# A nanobody against a DUF3024 domain-containing protein

The surface that this nanobody covered on its target, a DUF3024 domain-containing protein from Gammaproteobacteria, lay where β-strands met a helix. Both elements presented aromatic rings alongside acidic side chains.

Target sequence: MTVSKLEEMSDRIELAHQRVQKDFQDINPVVGLSRKMRDIGYDVDVIMIDCHSTKRRIILLLHDDSPNTVRYQFAFLDKDPGDQYEDISHQELSEQMLYDWMVSYFSKTNL

Starting nanobody: DVQLQASGGGSVQAGGSLRLSCVASQNISIFVELGWYRQVPGSQRERVALISRDNAYYAGSVEGRFTISRDNAKNSIYLQMNNLKPEDSAVYYCRARATRSYWGQGTQVTVSS

The two are predicted to dock like this:
């Protein structure tokens, strides 16, 4: 069965999210997908993983032109994200890595 | 505001080992990602190893030979490099990241055949 890169990433995020909720009562991120950039001519899907209690956001960009690469940033809900994107292989961004990112970045003990 | 000091590079014959160290000026537990990158002249910097929380991730070319680790008490990140090959020759940079990236100054590793 062939699944899209977006579907694969969404599945990994859902599994990581379920583990985070199970392991940590105070970390309950909200996952959103935006395809609005396509309305203005950019071939990209934007996934946002938001922690409202810490006002932190993980942003993932999946560009159609670079399907094996995910661009990502650790950002804030209440600030412009800027241009500090980094690249990671789609294959390398595993459920475990997403879990580690959520726990680490959304922990109130991290600055 | 965060400074990283890399060390431990040098010259070694193929098959040898080196241990790189990177000392941070602040508590490294505040970062989401800690890692080592390398660069040869004329090429883009490539990720070699990454640690996030308790899990390490490696480039395929070094898996099984390199080990990344951290010591939060010493604000230090390490890269143990075993069975070195001439293609491992590069400047190695440590990196710490959350919303921003902080880079070490680099340490040269040269592996002779």
């Amino acid at each position: 069965m062939t699944v899209s890169k977006l579907e694969e990433m969404s599945d990994r995020i859902e599994l990581a999210h379920q583990r985070v909720q199970k392991d940590f009562q105070d970390i309950n991120p909200v996952v959103g997908l935006s395809r609005k950039m396509r309305d203005i001519g950019y071939d990209v899907d934007v996934i946002m993983i938001d922690c409202h209690s810490t006002k932190r956001r993980i942003i993932l960009l999946l560009h159609d032109d670079s399907p094996n690469t995910v661009r990502y940033q650790f950002a804030f809900l209440d600030k412009d994200p800027g241009d500090q994107y980094e690249d990671i292989s789609h294959q390398e961004l595993s459920e475990q890595m997403l879990y580690d990112w959520m726990v680490s970045y959304f922990s109130k003990t991290n600055l | 505001d965060v400074q990283l000091q890399a060390s431990g590079g040098g010259s070694v014959q193929a098959g040898g080992s080196l241990r790189l160290s990177c000392v941070a000026s602040q508590n490294i537990s505040i970062f989401v990602e800690l890692g080592w990158y390398r660069q040869v002249p004329g090429s883009q910097r490539e990720r070699v190893a990454l640690i996030s929380r308790d899990n390490a991730y490696y480039a395929g070319s070094v898996e099984g030979r390199f080990t990344i680790s951290r010591d939060n008490a010493k604000n230090s990140i390490y890269l143990q490099m075993n069975n070195l090959k001439p293609e491992d020759s590069a400047v190695y940079y440590c990196r710490a990241r959350a919303t921003r990236s902080y880079w070490g100054q680099g340490t040269q590793v040269t592996v002779s055949s």

All structures and binding effects described here were predicted by computation, and none was measured. Each trial was compared with the parent sequence, the best design up to that point. Numbering is sequential along each chain, and residues belong to the binder unless marked as the target's.

## CDR2 and the tip of CDR3

Trial 1 combined F31L, S52Y and R53K: probably a worse binder, by prediction. In the parent, F31 of CDR1 and S52 of CDR2 had grazed the target helix, while R53 formed a salt bridge with target D100. The variant could not be placed reliably, leaving the cause unresolved, and the starting sequence was kept.

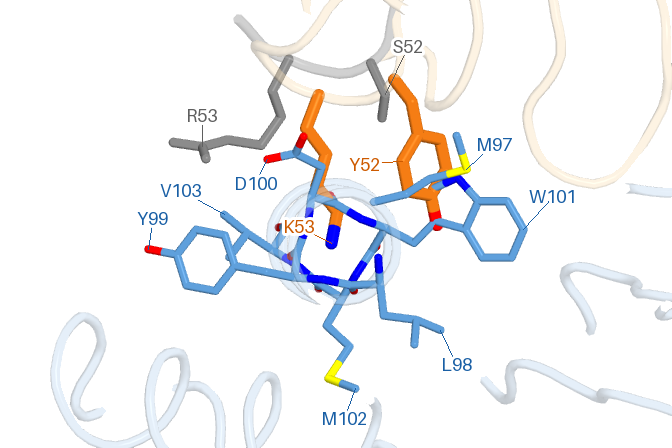
R53K and S52Y are overlaid on the parent pose near target D100, W101 and V103, with old side chains gray, new ones orange and target residues blue. Only one of the repeated predictions is pictured each time, with dashes for its possible hydrogen bonds; the text follows the consensus of the predictions, so the two can differ.

Trial 2 concerned T99D in CDR3, and predicted binding improved. Threonine had rested against target F76 and Y105, whereas aspartate kept only the former. Elsewhere, S29 gained a backbone hydrogen bond to target N110, and R97 lost its packing against target Y72. These contacts did not clearly explain the gain. T99D entered the parent sequence.

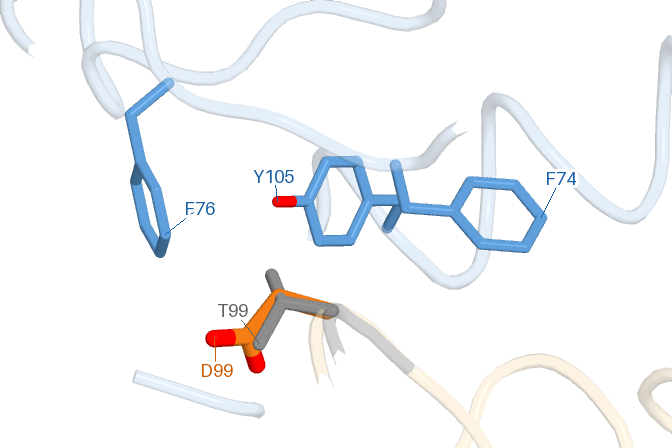
T99D is shown beside target F74, F76 and Y105.

With Y57M, A98L and D99L, in trial 3, the modelled binder held the target far less firmly. Methionine lacked the hydroxyl through which Y57 could bond to target D100 and the backbone of target M97, while the leucines replaced residues near target F74 and F76. No dependable structure emerged to separate these effects, and all were dropped.

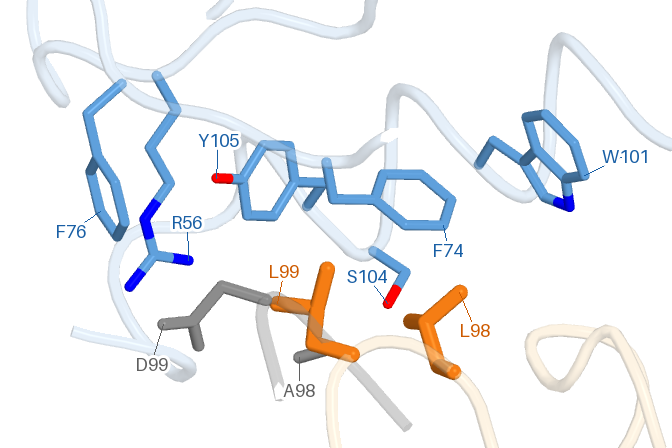
D99L and A98L are shown with target F74, F76, W101 and Y105.

Should S52V and D99H be adopted, trial 4 predicted, the target would be held far more tightly. Valine settled against target D100 and W101, which serine had only brushed. Histidine kept the contact with target F76 and added a hydrogen bond to the backbone of target F74, plausibly because its ring could donate a hydrogen bond as well as lie against aromatic neighbours. The S29 backbone bond moved from target N110 to target K108, and N55 lost some packing. Neither substitution could be credited alone here, and both were carried forward.

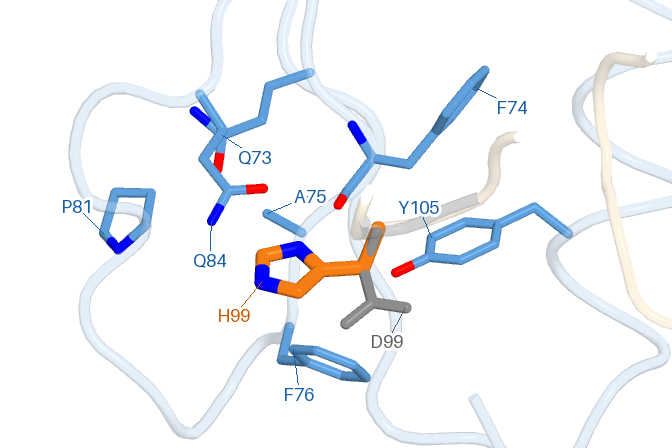
D99H is shown among target F74, F76, Q84 and Y105.

## The loops over the aromatic patch and helix

Due to I30H, V32I and R97W, in trial 5, the predicted interaction was severely undermined. I30 had touched target L111, and V32 had nestled among target F74, W101, S104 and Y105. R97 had lain across the strands, hydrogen bonding to target Y72 and the backbone of target Q84. Larger side chains may have crowded this region, but the variant's position was too uncertain to tell. The parent sequence stood.

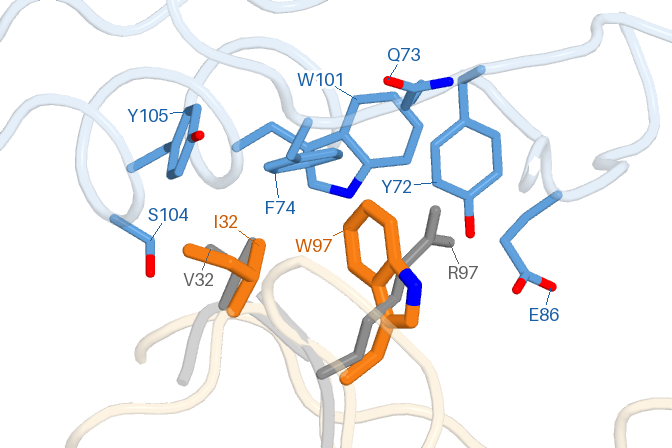
R97W and V32I are shown with target Y72, F74, E86, W101 and Y105.

Trial 6 paired R53N with A98L: the prediction was a worse binder. Asparagine replaced the salt bridge to target D100 with a hydrogen bond. Leucine reached target Y105, whereas alanine had skimmed target F74 and L111. Although N55 and Y57 gained contacts on the helix, V32 parted from target W101 and S29 from target K108. Neither substitution was kept.

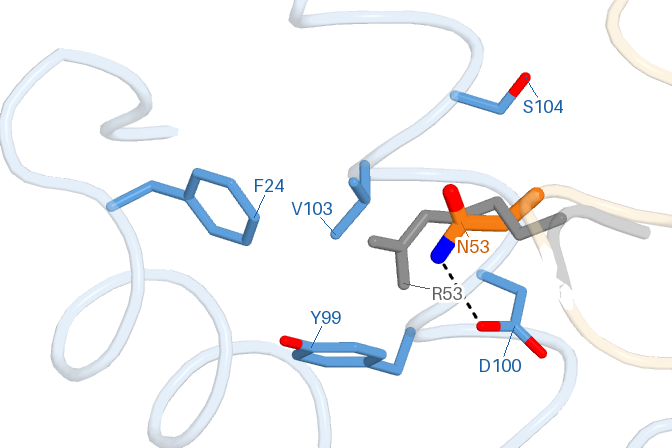
R53N is shown near target D100, V103 and S104.

Trial 7 concerned F31L and E33D, and computed binding held about steady. Leucine, like phenylalanine, only grazed target S104 and K108. The shorter acid at position 33 kept its hydrogen bond to target W101 but no longer reached target Y72 or F74. R97 and H99 also lost their bonds to the target backbone. New helix contacts from V32, L50 and N55 may have compensated. The parent sequence was retained.

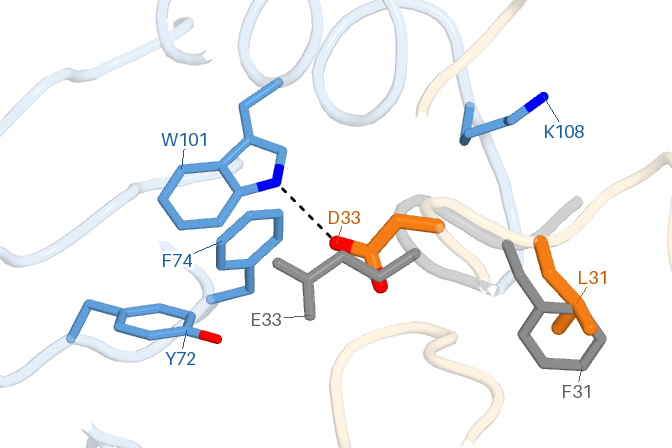
E33D and F31L are shown with target Y72, F74, W101 and K108.

With F31W, Y57H and R97F, in trial 8, the binder was expected to hold the target much less firmly. The substitutions enlarged a peripheral ring, shrank the ring lying on target M97, and removed arginine's hydrogen bonding to the strands. Without a trustworthy model of the complex, the loss could not be assigned, and the variant was discarded.

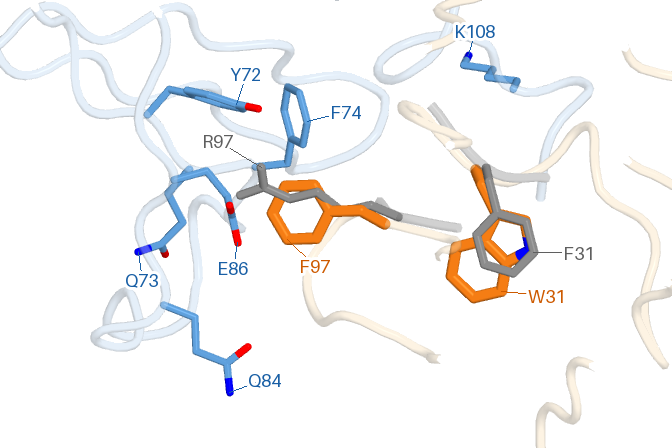
R97F and F31W are shown with target Y72, F74, E86 and K108.

Should A98L be adopted alone, trial 9 predicted, the target would be held far more weakly. Leucine again traded alanine's light contacts for packing against target Y105, while S29 lost its bond to target K108 and R53 left target S104. The extra bulk may have been hard to accommodate in this version of the loop, though the contacts did not explain so large a penalty. Alanine stayed.

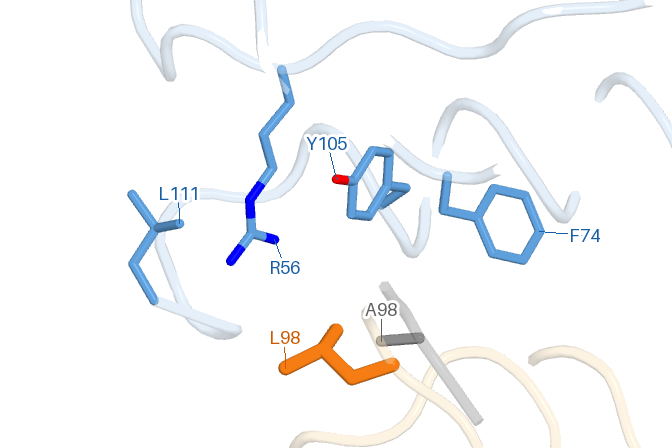
A98L is shown beside target F74, Y105 and L111.

Under R53N alone, in trial 10, the modelled interaction was essentially undisturbed. Asparagine still lay against target D100 and V103, with a hydrogen bond in place of the salt bridge, so a positive charge seemed dispensable here. The S29 bond to target K108 vanished again, suggesting that its loss had not by itself caused the preceding penalty. The parent sequence kept arginine.

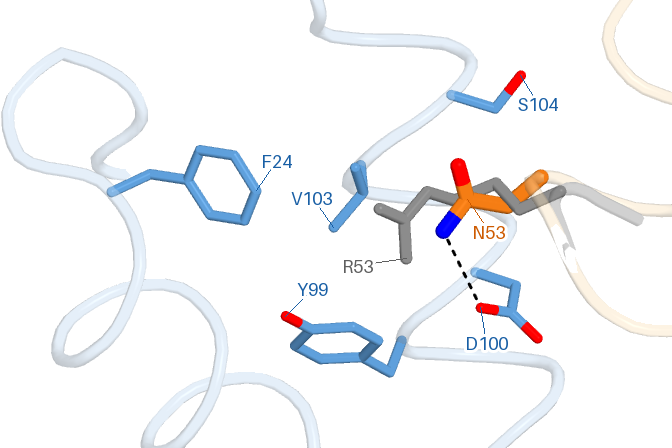
R53N is shown with target F24, D100, V103 and S104.

Trial 11 combined I30S, R97L and A98L: probably a better binder, by prediction. Serine gave up isoleucine's contact with target L111. L97 lost arginine's hydrogen bonds but still covered target Y72, F74 and E86, suggesting that a nonpolar side chain sufficed on this largely aromatic surface. L98 and H99 both met target Y105, while N55 and Y57 gained helix contacts.

All three substitutions joined the parent sequence, including one that had been costly alone. The effect of A98L may have depended on its neighbours, or the other changes may simply have outweighed it.

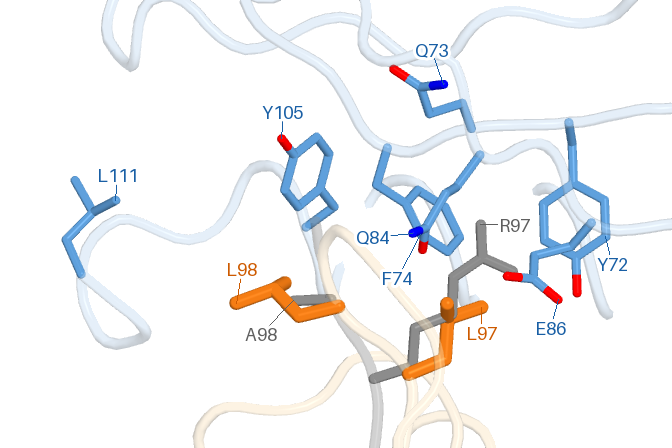
R97L and A98L are shown against target Y72, F74, E86 and Y105.

## Position 99 and the helix face

Trial 12 concerned H99A, and predicted binding worsened greatly. Alanine still touched target F76, but the hydrogen bond to the backbone of target F74 and the packing against target Y105 were gone, as were the helix contacts just gained by N55 and Y57. This substitution isolated histidine's contribution, which probably drew on both its size and its polarity. Histidine was kept.

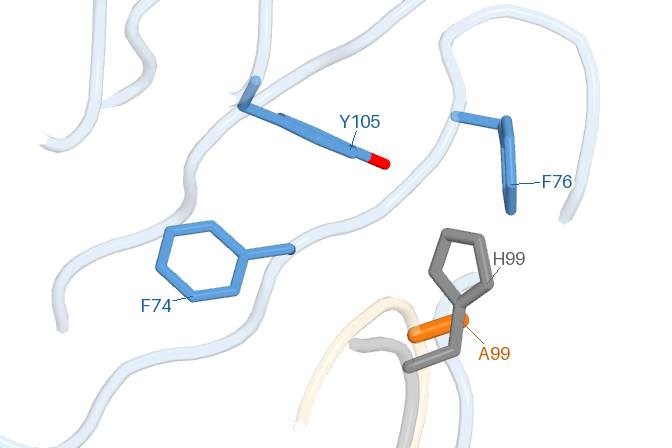
H99A is shown beside target F74, F76 and Y105.

With V52S and H99T, in trial 13, the modelled binder held the target far less firmly. Both restored starting residues. Serine scarcely reached target D100 and W101, where valine had fitted closely, and threonine, like alanine, kept only target F76. Framework residue R47 also lost its salt bridge to target E92. The share due to V52S remained unknown, and the parent sequence stood.

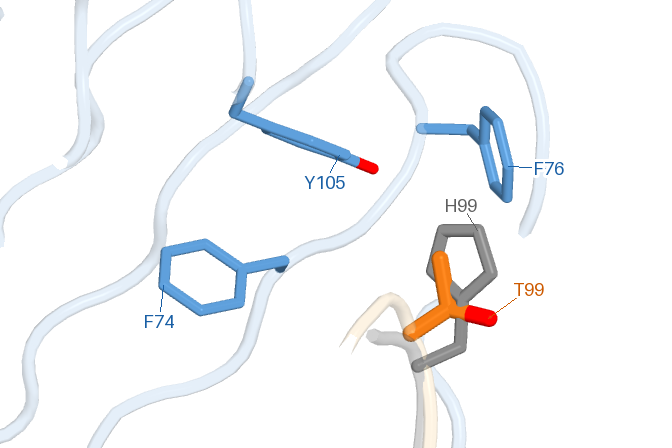
H99T is shown with target F74, F76 and Y105.

Should R53Y be adopted, trial 14 predicted, the target would be held more tightly. Tyrosine rested on target D100 and V103, giving up arginine's salt bridge and its contact with target S104. No new contact explained the gain, although a rigid ring may have covered this stretch of helix better than flexible arginine or small asparagine. R53Y was carried forward.

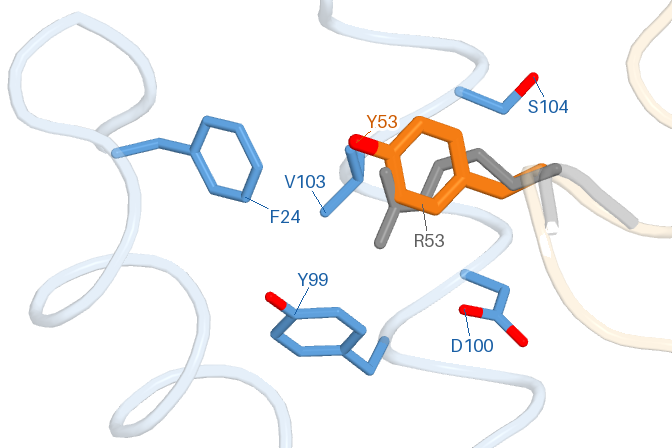
R53Y is shown near target F24, D100, V103 and S104.

## Polar groups and packing across the strands and helix

Due to E33L, in trial 15, the computed interaction was badly undermined. Glutamate had hydrogen bonded to target Y72 and W101, whose rings carry a hydroxyl and an indole NH. Leucine could partner neither group, whereas aspartate had earlier kept the tryptophan bond. This suggested a need for an acceptor among the rings, although the variant yielded no reliable binding geometry. Glutamate stayed.

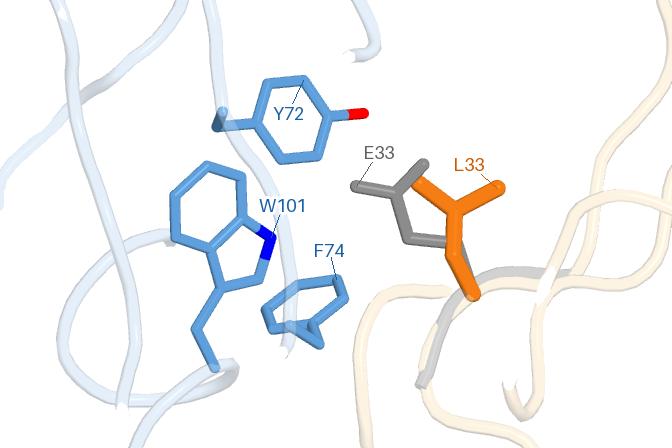
E33L is overlaid on the parent pose beside target Y72, F74 and W101.

Trial 16 combined V52F, Y57I and R100L: the prediction was a far worse binder. Phenylalanine may have been too large for valine's place against target D100 and W101. Isoleucine could not reproduce tyrosine's hydrogen bonds to target D100 and the backbone of target Q96 and M97. R100 had merely brushed target Q84. The complex could not be modelled with confidence, so no single cause was established, and none of the substitutions was kept.

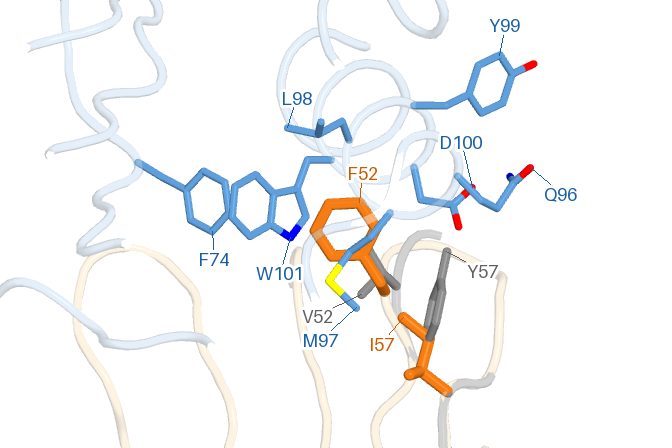
Y57I and V52F are overlaid on the parent pose near target Q96, M97, D100 and W101.

Trial 17 concerned L97F, and predicted binding worsened sharply. Leucine had spanned target Y72, F74 and E86, but phenylalanine met only target F74 and the binder shifted. R47 came away from target I88, L50 from target M97, and S101 from target E86. The site seemed to suit aliphatic chains better than rigid rings, consistent with the earlier combinations containing R97W and R97F. Leucine was retained.

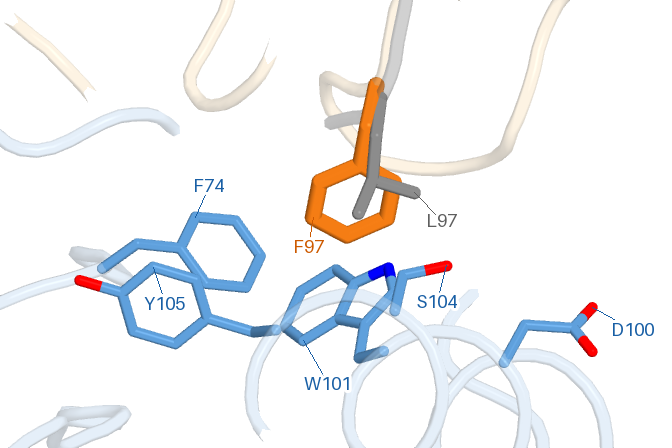
L97F is shown with the parent binder overlaid on the new pose, near target F74, W101 and Y105.

With Y53F, R95Y and R100S, in trial 18, the binder was expected to hold the target much less firmly. These removed the hydroxyl at position 53, the charge that paired R95 with target E86, and a side chain that skirted target Q84. The lost salt bridge was a plausible cause, but no settled arrangement of the complex was found. The parent sequence stood.

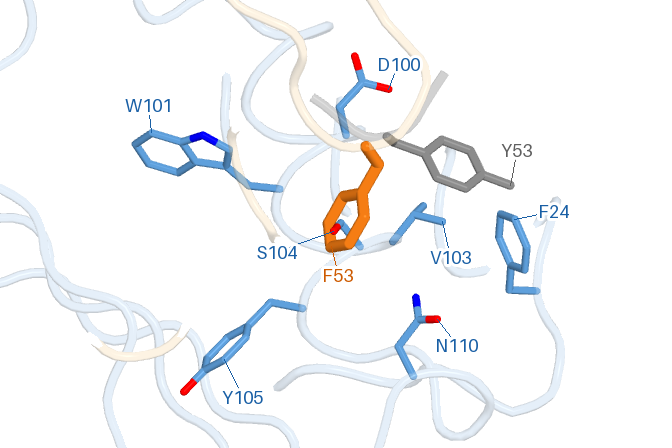
Y53F is overlaid on the parent pose near target F24, D100 and V103.

Should R95I be adopted, trial 19 predicted, the target would be held far more weakly. Arginine had formed a salt bridge with target E86, whereas the short, uncharged isoleucine made no lasting contact. L50 also lost touch with target M97. Together with the variant containing R95Y, this suggested that the acid on the target strand needed a long, positively charged partner. Arginine was kept.

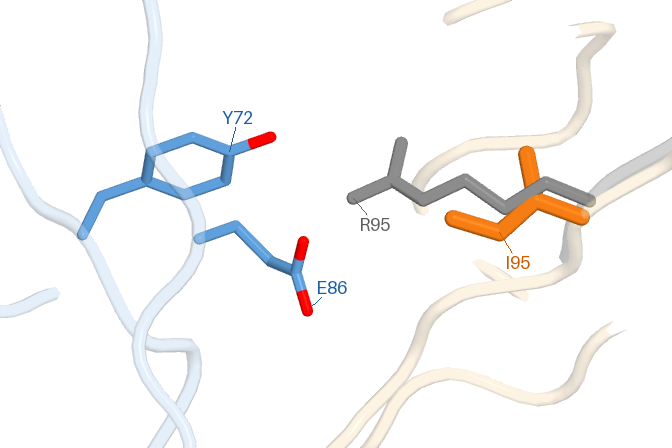
R95I is shown beside target Y72 and E86.

## The interface as a whole

The best design was the parent sequence established in trial 14. It carried I30S, S52V, R53Y, R97L, A98L and T99H, and was predicted to bind far better than the starting nanobody.

Final sequence: DVQLQASGGGSVQAGGSLRLSCVASQNISSFVELGWYRQVPGSQRERVALIVYDNAYYAGSVEGRFTISRDNAKNSIYLQMNNLKPEDSAVYYCRALLHRSYWGQGTQVTVSS

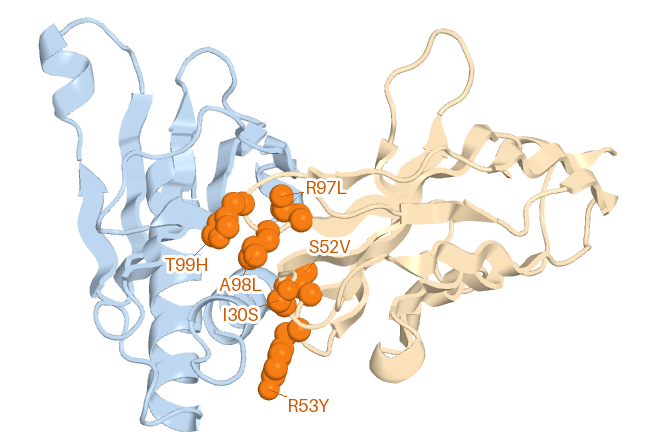
The final complex is shown with the target pale blue, the binder pale orange, and side chains that differ from the start as orange spheres.

On the strands and aromatic patch, the predictions favored specific polar partners set among nonpolar contacts: arginine at 95 for target E86, an acid at 33 for target W101 and Y72, and histidine at 99 for the backbone of target F74 and the nearby rings. V32 and L97 supplied compact aliphatic packing, while R47 paired with target E92.

Along the helix, they favored tyrosine at 53 over a salt bridge to target D100. A small branched residue at 52 and a hydrogen-bonding tyrosine at 57 also appeared suitable, though these positions were only changed in combination with others.

The predictions argued against an aromatic ring at 97, nonpolar replacements at 33 or 95, and a small side chain at 99. Leucine at 98 was unfavorable by itself and belonged to an improved design only alongside I30S and R97L.